Biochemist: The target is a bacterial HD domain-containing protein: MSVDYFAIIHTYIPPDTPLYRLYVPHVAMVTAKALRIARRLGLSREQERFIEEAAMLHDIGIVNTHDDVLGTTGPHPYIMHIVEGRRILEAEGLPRHALVAERHIGVGITAEEVRAQGLPLPVRDYVPQTLEEEIISYADLFFSKHPDHLWHEKPLDVVRRAVARYGARAQAQFETWVRRFEPEALA

The starting minibinder is: MEEEFSEEFKEFLETLEVLRRVYVRMAASIAKSEGLSIDEVVDEVAEEFWEVLNQFFKNNKLDDSGRYHMVLYFGEDKQDFIDEVEEELEKK

The two are predicted to dock like this:
Amino acid sequence: MSVDYFAIIHTYIPPDTPLYRLYVPHVAMVTAKALRIARRLGLSREQERFIEEAAMLHDIGIVNTHDDVLGTTGPHPYIMHIVEGRRILEAEGLPRHALVAERHIGVGITAEEVRAQGLPLPVRDYVPQTLEEEIISYADLFFSKHPDHLWHEKPLDVVRRAVARYGARAQAQFETWVRRFEPEALA
Amino acid sequence: MEEEFSEEFKEFLETLEVLRRVYVRMAASIAKSEGLSIDEVVDEVAEEFWEVLNQFFKNNKLDDSGRYHMVLYFGEDKQDFIDEVEEELEKK
Repeated sequence: MSVDYFAIIHTYIPPDTPLYRLYVPHVAMVTAKALRIARRLGLSREQERFIEEAAMLHDIGIVNTHDDVLGTTGPHPYIMHIVEGRRILEAEGLPRHALVAERHIGVGITAEEVRAQGLPLPVRDYVPQTLEEEIISYADLFFSKHPDHLWHEKPLDVVRRAVARYGARAQAQFETWVRRFEPEALA
Repeated sequence: MEEEFSEEFKEFLETLEVLRRVYVRMAASIAKSEGLSIDEVVDEVAEEFWEVLNQFFKNNKLDDSGRYHMVLYFGEDKQDFIDEVEEELEKK
């Protein structure tokens, strides 16, 4: 049986709320890009099913954060949505999907970077470990939850510049993903 | 050799296919969890899906040709959407 990710989404984000109208478009657009990449790489139907489920759920932790654009009033800073998302999805019995949620920001964040940058996260690695996790993290870089930009896939150069601001490790990792996932963009 | 779509338009169609499947699954989930008939759910969910498509069209600046191909490719009436939700609910 596949995961009914809408049953989970509706538990935490009621359909009649403004957040739902930001969340669902965002995760659906990320899912679409991730599945297009998975298809081009020839991933199995099982892998595609997991990517769809995990991408649709990857941001569920935003419900426990405070963010004025999203209108959320939870107790945690926005970046904590990765930790809160893992917690929610583990409680729902989805440990694989929980790891996607915890590891999806940027190109991943190392324990060293958490400590060095003083990020409000528990000090540990938050780095994608599997192909599916990397595909979802890559796709997520191209989409914003800001209402003005929900439907717009960011140009590659915009994403590249944003990632480069985080340092050489992030830049190198992103360029590895571009070569792997969208080699036609380098022509 | 005929009307090959551009790579950009092919990516657009792939995105629309995913969006439609997501909304079919939304309707199926609501029908299942609330014990509602598909007919009770579909009008509201289909209306939301068309709004998402309109915003997607607007933000991706597709011309009338793109809208025509969307209707031709996804120009299913409400019954086709209901049939897909029924199929989704019957999966085991």

Structural biologist: Every structure and outcome we discuss is computed, with no measured affinity behind it.

Biochemist: What's the binding verdict on Q55M with F56W?

Structural biologist: Indifferent: no real change is predicted. In the binder's second helix, Met55 gives up the hydrogen bond from Gln55 to the target's Trp151 but still lies against it. Trp56 rests on the target's Met29, as Phe56 does. The starting design remains the parent.

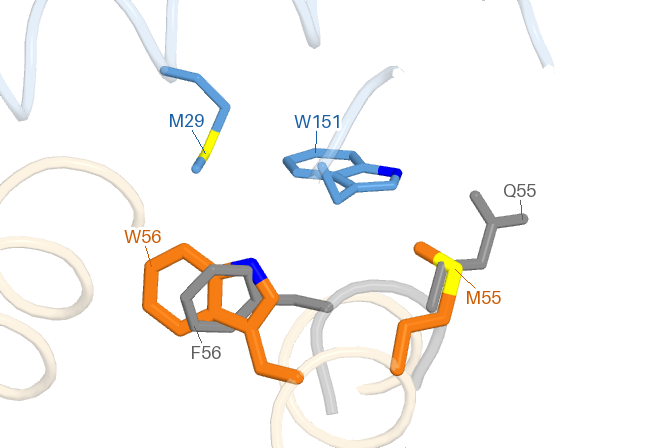
F56W and Q55M near target Met29 and Trp151, with old side chains gray, new ones orange and target residues blue. Each close-up shows one of several predicted models, with close polar atoms joined by dashes; a bond that most other predictions lack is treated as absent in the text.

Biochemist: Rate E11K as a modification to binding.

Structural biologist: Neutral, most likely. In the binder's first helix, Glu11 leans on the target's Arg36, near the like-charged Glu184. Lys11 keeps that packing and forms a salt bridge with target Glu153, but sits near the positive Lys33 and Arg36. Attraction and repulsion may cancel.

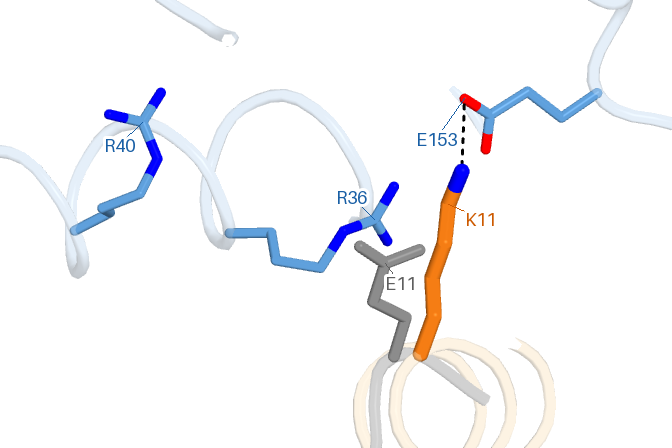
E11K with target Arg36, Arg40 and Glu153.

Biochemist: True or false: L19T with Q55M strengthens binding.

Structural biologist: False; predicted binding is essentially unchanged. Leu19, in the binder's first helix, covers target Ala28 and Met29, whereas Thr19 touches Trp151 instead. Met55 again packs without the hydrogen bond. The binder's Val22 picks up target Ala28, perhaps compensating for the smaller side chain.

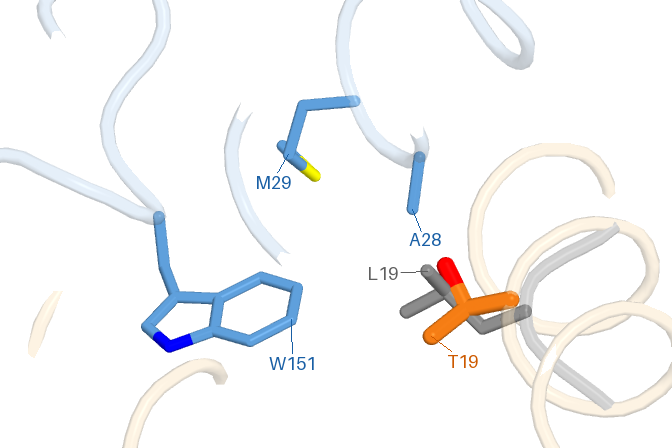
L19T with target Ala28, Met29 and Trp151.

Biochemist: With L72E and D80E, does the binder become less sticky?

Structural biologist: No, it is predicted to be equally sticky. These positions, in its third and fourth helices, make no lasting contact with the target before or after.

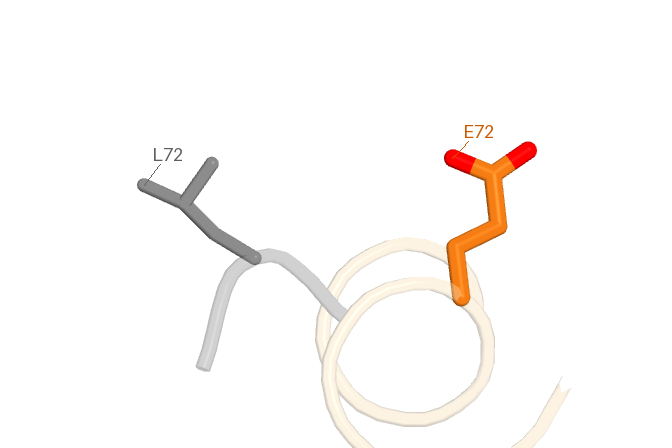
L72E, with the old binder laid onto the new pose and no target residue close enough to draw.

Biochemist: Does E11N with E48Q impair binding?

Structural biologist: No; modelled binding is left intact. Asn11 still meets the target's Arg36, while position 48, in the binder's second helix, only grazes target Tyr20 either way. Neither negative charge seems essential.

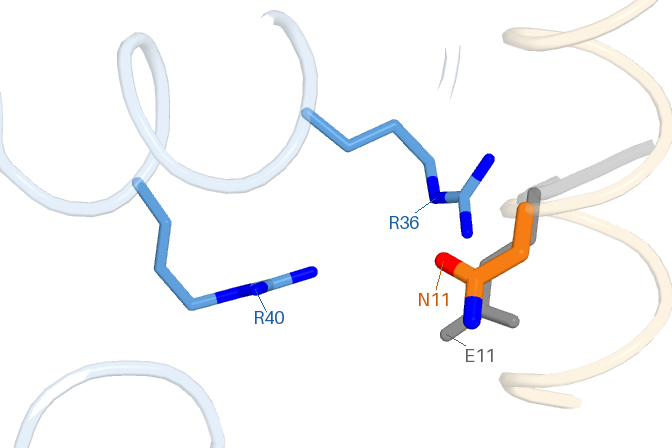
E11N with target Arg36 and Arg40.

Biochemist: Does Q55L with N59F hold the target more firmly than the parent does?

Structural biologist: No, just as firmly, by prediction. Phe59 takes over from Asn59 against the target's Trp151, while Leu55 loses the hydrogen bond and hardly reaches that ring. A greasier surface here brings no evident gain.

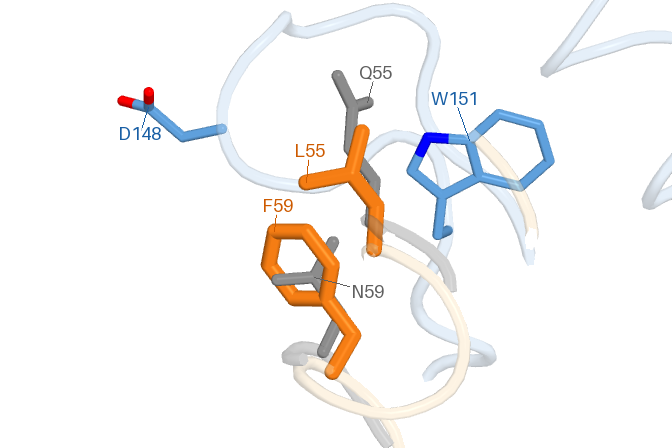
N59F and Q55L with target Asp148 and Trp151.

Biochemist: What's the verdict on E14W?

Structural biologist: Indifferent, with no real change expected. The binder's Glu14 lies along target Arg36 and forms a salt bridge with Arg39. Trp14 spreads over Leu35 and both arginines and hydrogen-bonds to the backbone of Ala32, perhaps just making up for the lost bridge.

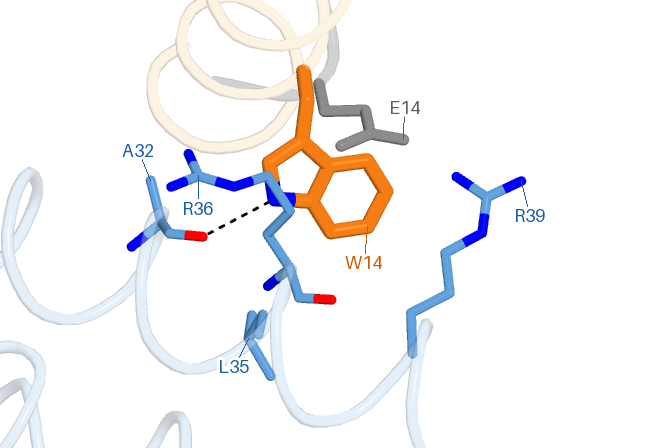
E14W with target Ala32, Leu35, Arg36 and Arg39.

Biochemist: How would you rate Q55L alone?

Structural biologist: Most likely neutral for binding. Leu55 sits against the target's Trp151 without the glutamine's hydrogen bond, which suggests that bond is dispensable.

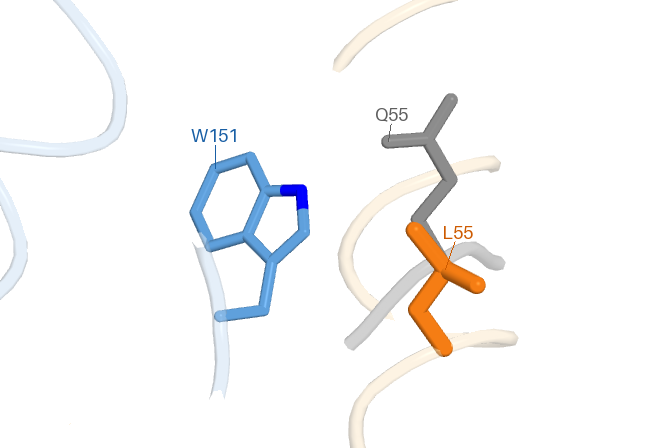
Q55L with target Trp151.

Biochemist: True or false: L19G strengthens binding.

Structural biologist: False; predicted binding gets much weaker. Glycine has no side chain to cover target Ala28 and Met29, and unlike threonine it makes no replacement contact. It also favors helices poorly. The binder's Ser29 loses its hydrogen bond to target Asp4, but that also happens in the L19T variant, so an unfilled hydrophobic site or a looser helix is the likelier cause. We keep Leu19.

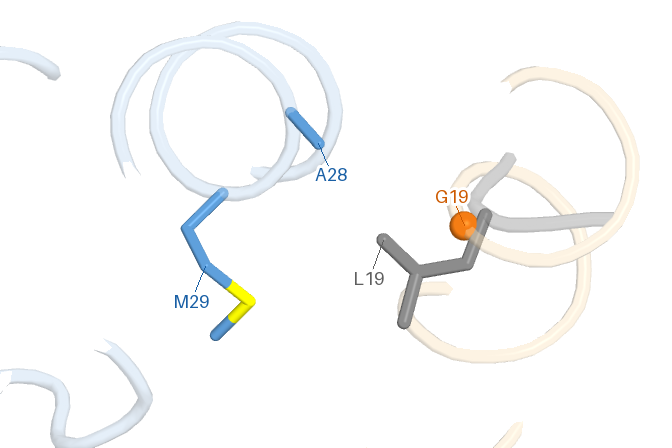
L19G with target Ala28 and Met29.

Biochemist: Do Q55R and K92R make the binder less sticky?

Structural biologist: No, it models as equally sticky. Arg55 trades the hydrogen bond for packing alone against target Trp151. At the binder's tail, Arg92 gains a salt bridge to target Asp4 that Lys92 lacks, with no net benefit from the pair.

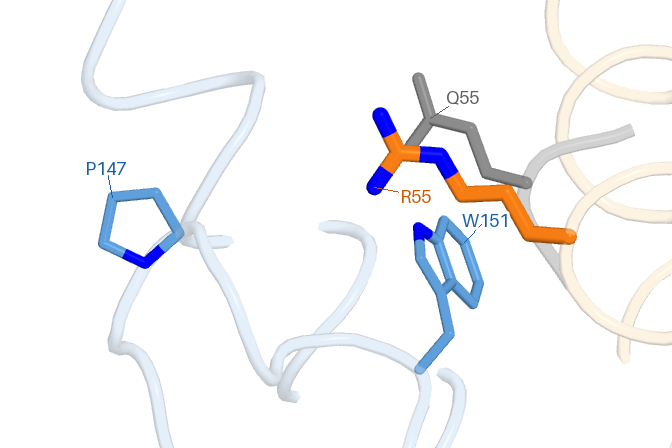
Q55R with target Pro147 and Trp151.

Biochemist: Does V52A with F56Y impair binding?

Structural biologist: No; it is predicted to stay intact. The smaller Ala52 still reaches the target's Trp151, and Tyr56 keeps an aromatic ring on its Met29, although the binder's Leu19 slips off that methionine.

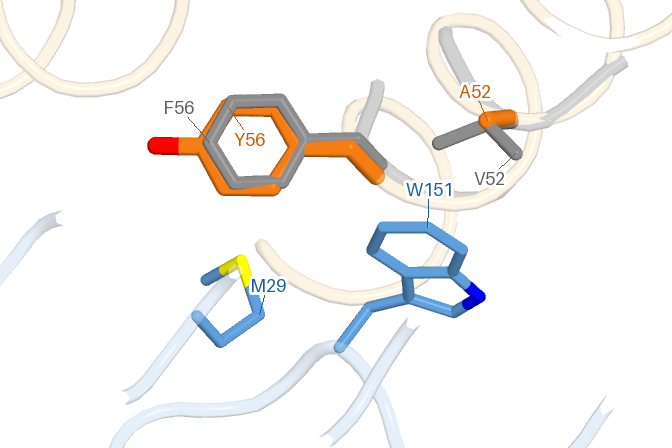
F56Y and V52A with target Met29 and Trp151.

Biochemist: I'm curious whether E7Q leaves the target bound more firmly.

Structural biologist: No, just as firmly in the model. Neither Glu7 nor Gln7, early in the binder's first helix, steadily engages the target.

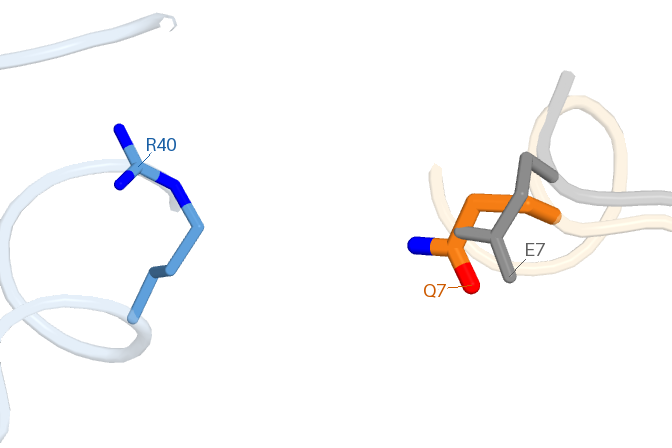
E7Q with target Arg40.

Biochemist: And the verdict on V22Y with E48S?

Structural biologist: Unfavorable: far weaker predicted binding. The binder's Val22 nestles against target Phe6 and Met56, but the variant cannot be placed reliably, so its contacts are unknown. I suspect tyrosine is too bulky there, since Glu48 is peripheral and tolerates glutamine, but neither mutation is tested alone. The parent stays.

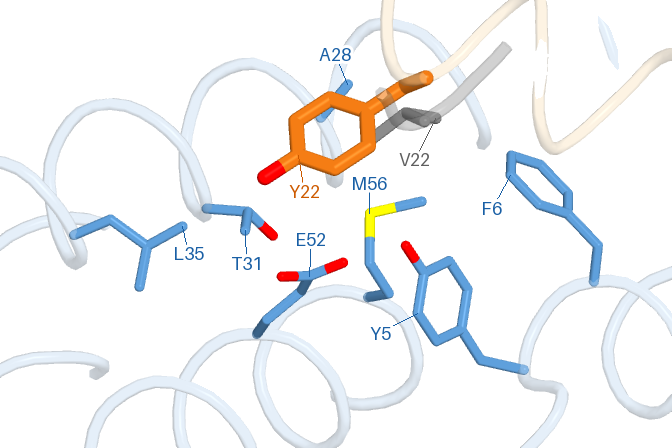
V22Y with surrounding target residues, including Phe6, Ala28, Thr31 and Met56.

Biochemist: Rate L19F with A31V.

Structural biologist: Beneficial for binding, most likely, and this becomes the parent. Phe19 keeps leucine's contacts with target Ala28 and Met29 and also reaches Trp151, while position 31 stays clear of the target. Elsewhere, the binder's Lys32 gains a salt bridge to target Asp4, and its Thr15 and Val18 release Met29 and Leu35, respectively. The ring plausibly fills the hydrophobic site better, though the two mutations aren't separated.

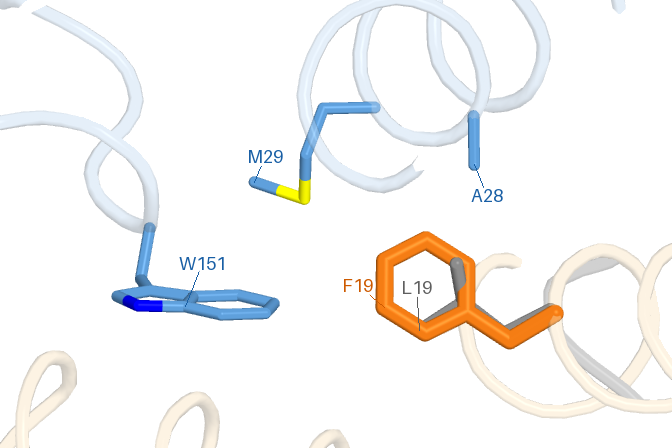
L19F with target Ala28, Met29 and Trp151.

Biochemist: True or false: M26K strengthens binding over this parent.

Structural biologist: True, predicted binding improves, so we carry it forward. Met26, in the binder's first helix, lies against target Phe6 and Tyr20. Lys26 keeps Phe6, adds His10 and hydrogen-bonds to Tyr20. A long carbon chain with a polar tip seems to suit these aromatic neighbors, two of which have polar groups. The binder's Phe19 also gains target Pro25, and Asn59 a backbone hydrogen bond with target His152.

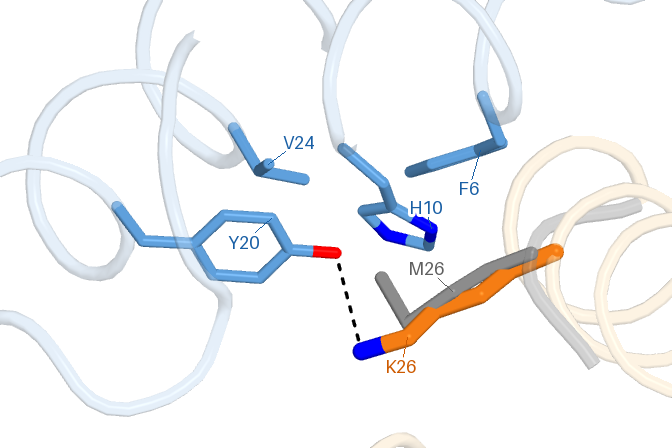
M26K with target Phe6, His10, Tyr20 and Val24.

Biochemist: With E11Q, does the binder become less sticky?

Structural biologist: No, it is expected to be equally sticky. Gln11 rests on the target's Arg36 just as Glu11 does, so charge again seems unimportant here.

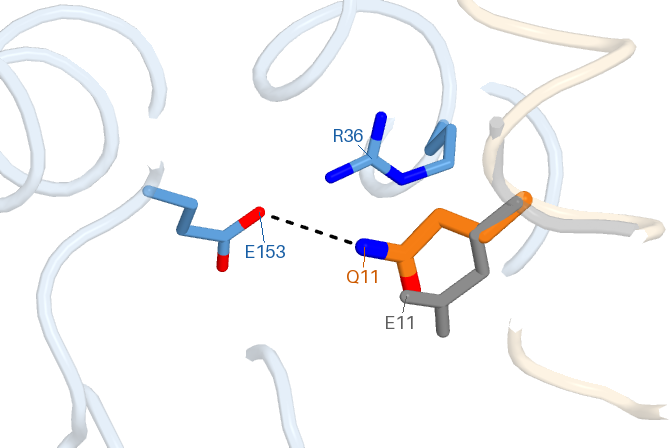
E11Q with target Arg36 and Glu153.

Biochemist: Does E14Q impair binding?

Structural biologist: No; predicted binding holds. Gln14 stays against target Arg36 but loses the salt bridge to Arg39. That bridge apparently adds little, so even tryptophan's broader packing may have been worth little in the earlier step.

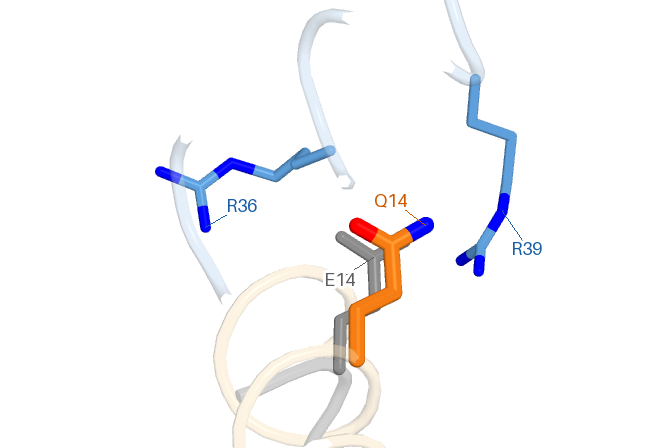
E14Q with target Arg36 and Arg39.

Biochemist: Which design comes out best overall?

Structural biologist: The one carrying L19F, A31V and M26K, which has a confidently modelled interface and is predicted to bind better than the start: MEEEFSEEFKEFLETLEVFRRVYVRKAASIVKSEGLSIDEVVDEVAEEFWEVLNQFFKNNKLDDSGRYHMVLYFGEDKQDFIDEVEEELEKK

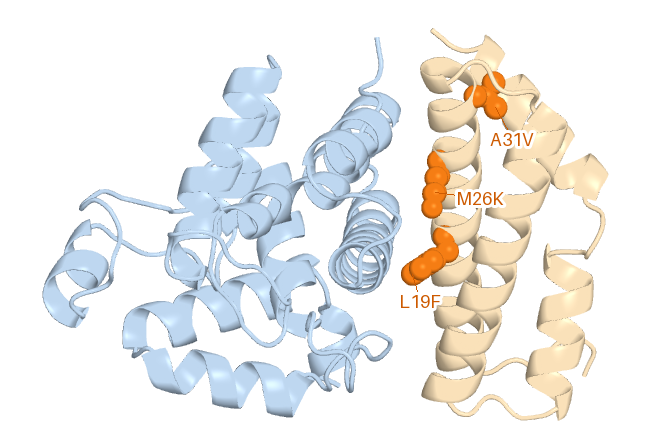
The final complex, with the target pale blue, the binder pale orange and side chains that differ from the start as orange spheres.

Biochemist: What does this target want from a binder?

Structural biologist: The predictions favor a first helix with a large hydrophobic side chain at 19, phenylalanine in the best design, spanning target Pro25, Ala28, Met29 and Trp151. They favor keeping a compact valine at 22, against Phe6 and Met56, and placing lysine at 26, beside Phe6, His10 and Tyr20.

Around these, the binder's Thr15 and Val18 cover target Ala32, its Arg21 and Arg25 pair with Glu52, and its Ser29 and Lys32 engage Asp4, though none is mutated in these steps. In the second helix, binder positions 52, 55, 56 and 59 gather around target Trp151 and accept varied side chains, with only aromatics tried at 56. Changing the charge at 11 or 14 makes little predicted difference. Avoid glycine at 19 and, with less certainty, a bulky ring at 22.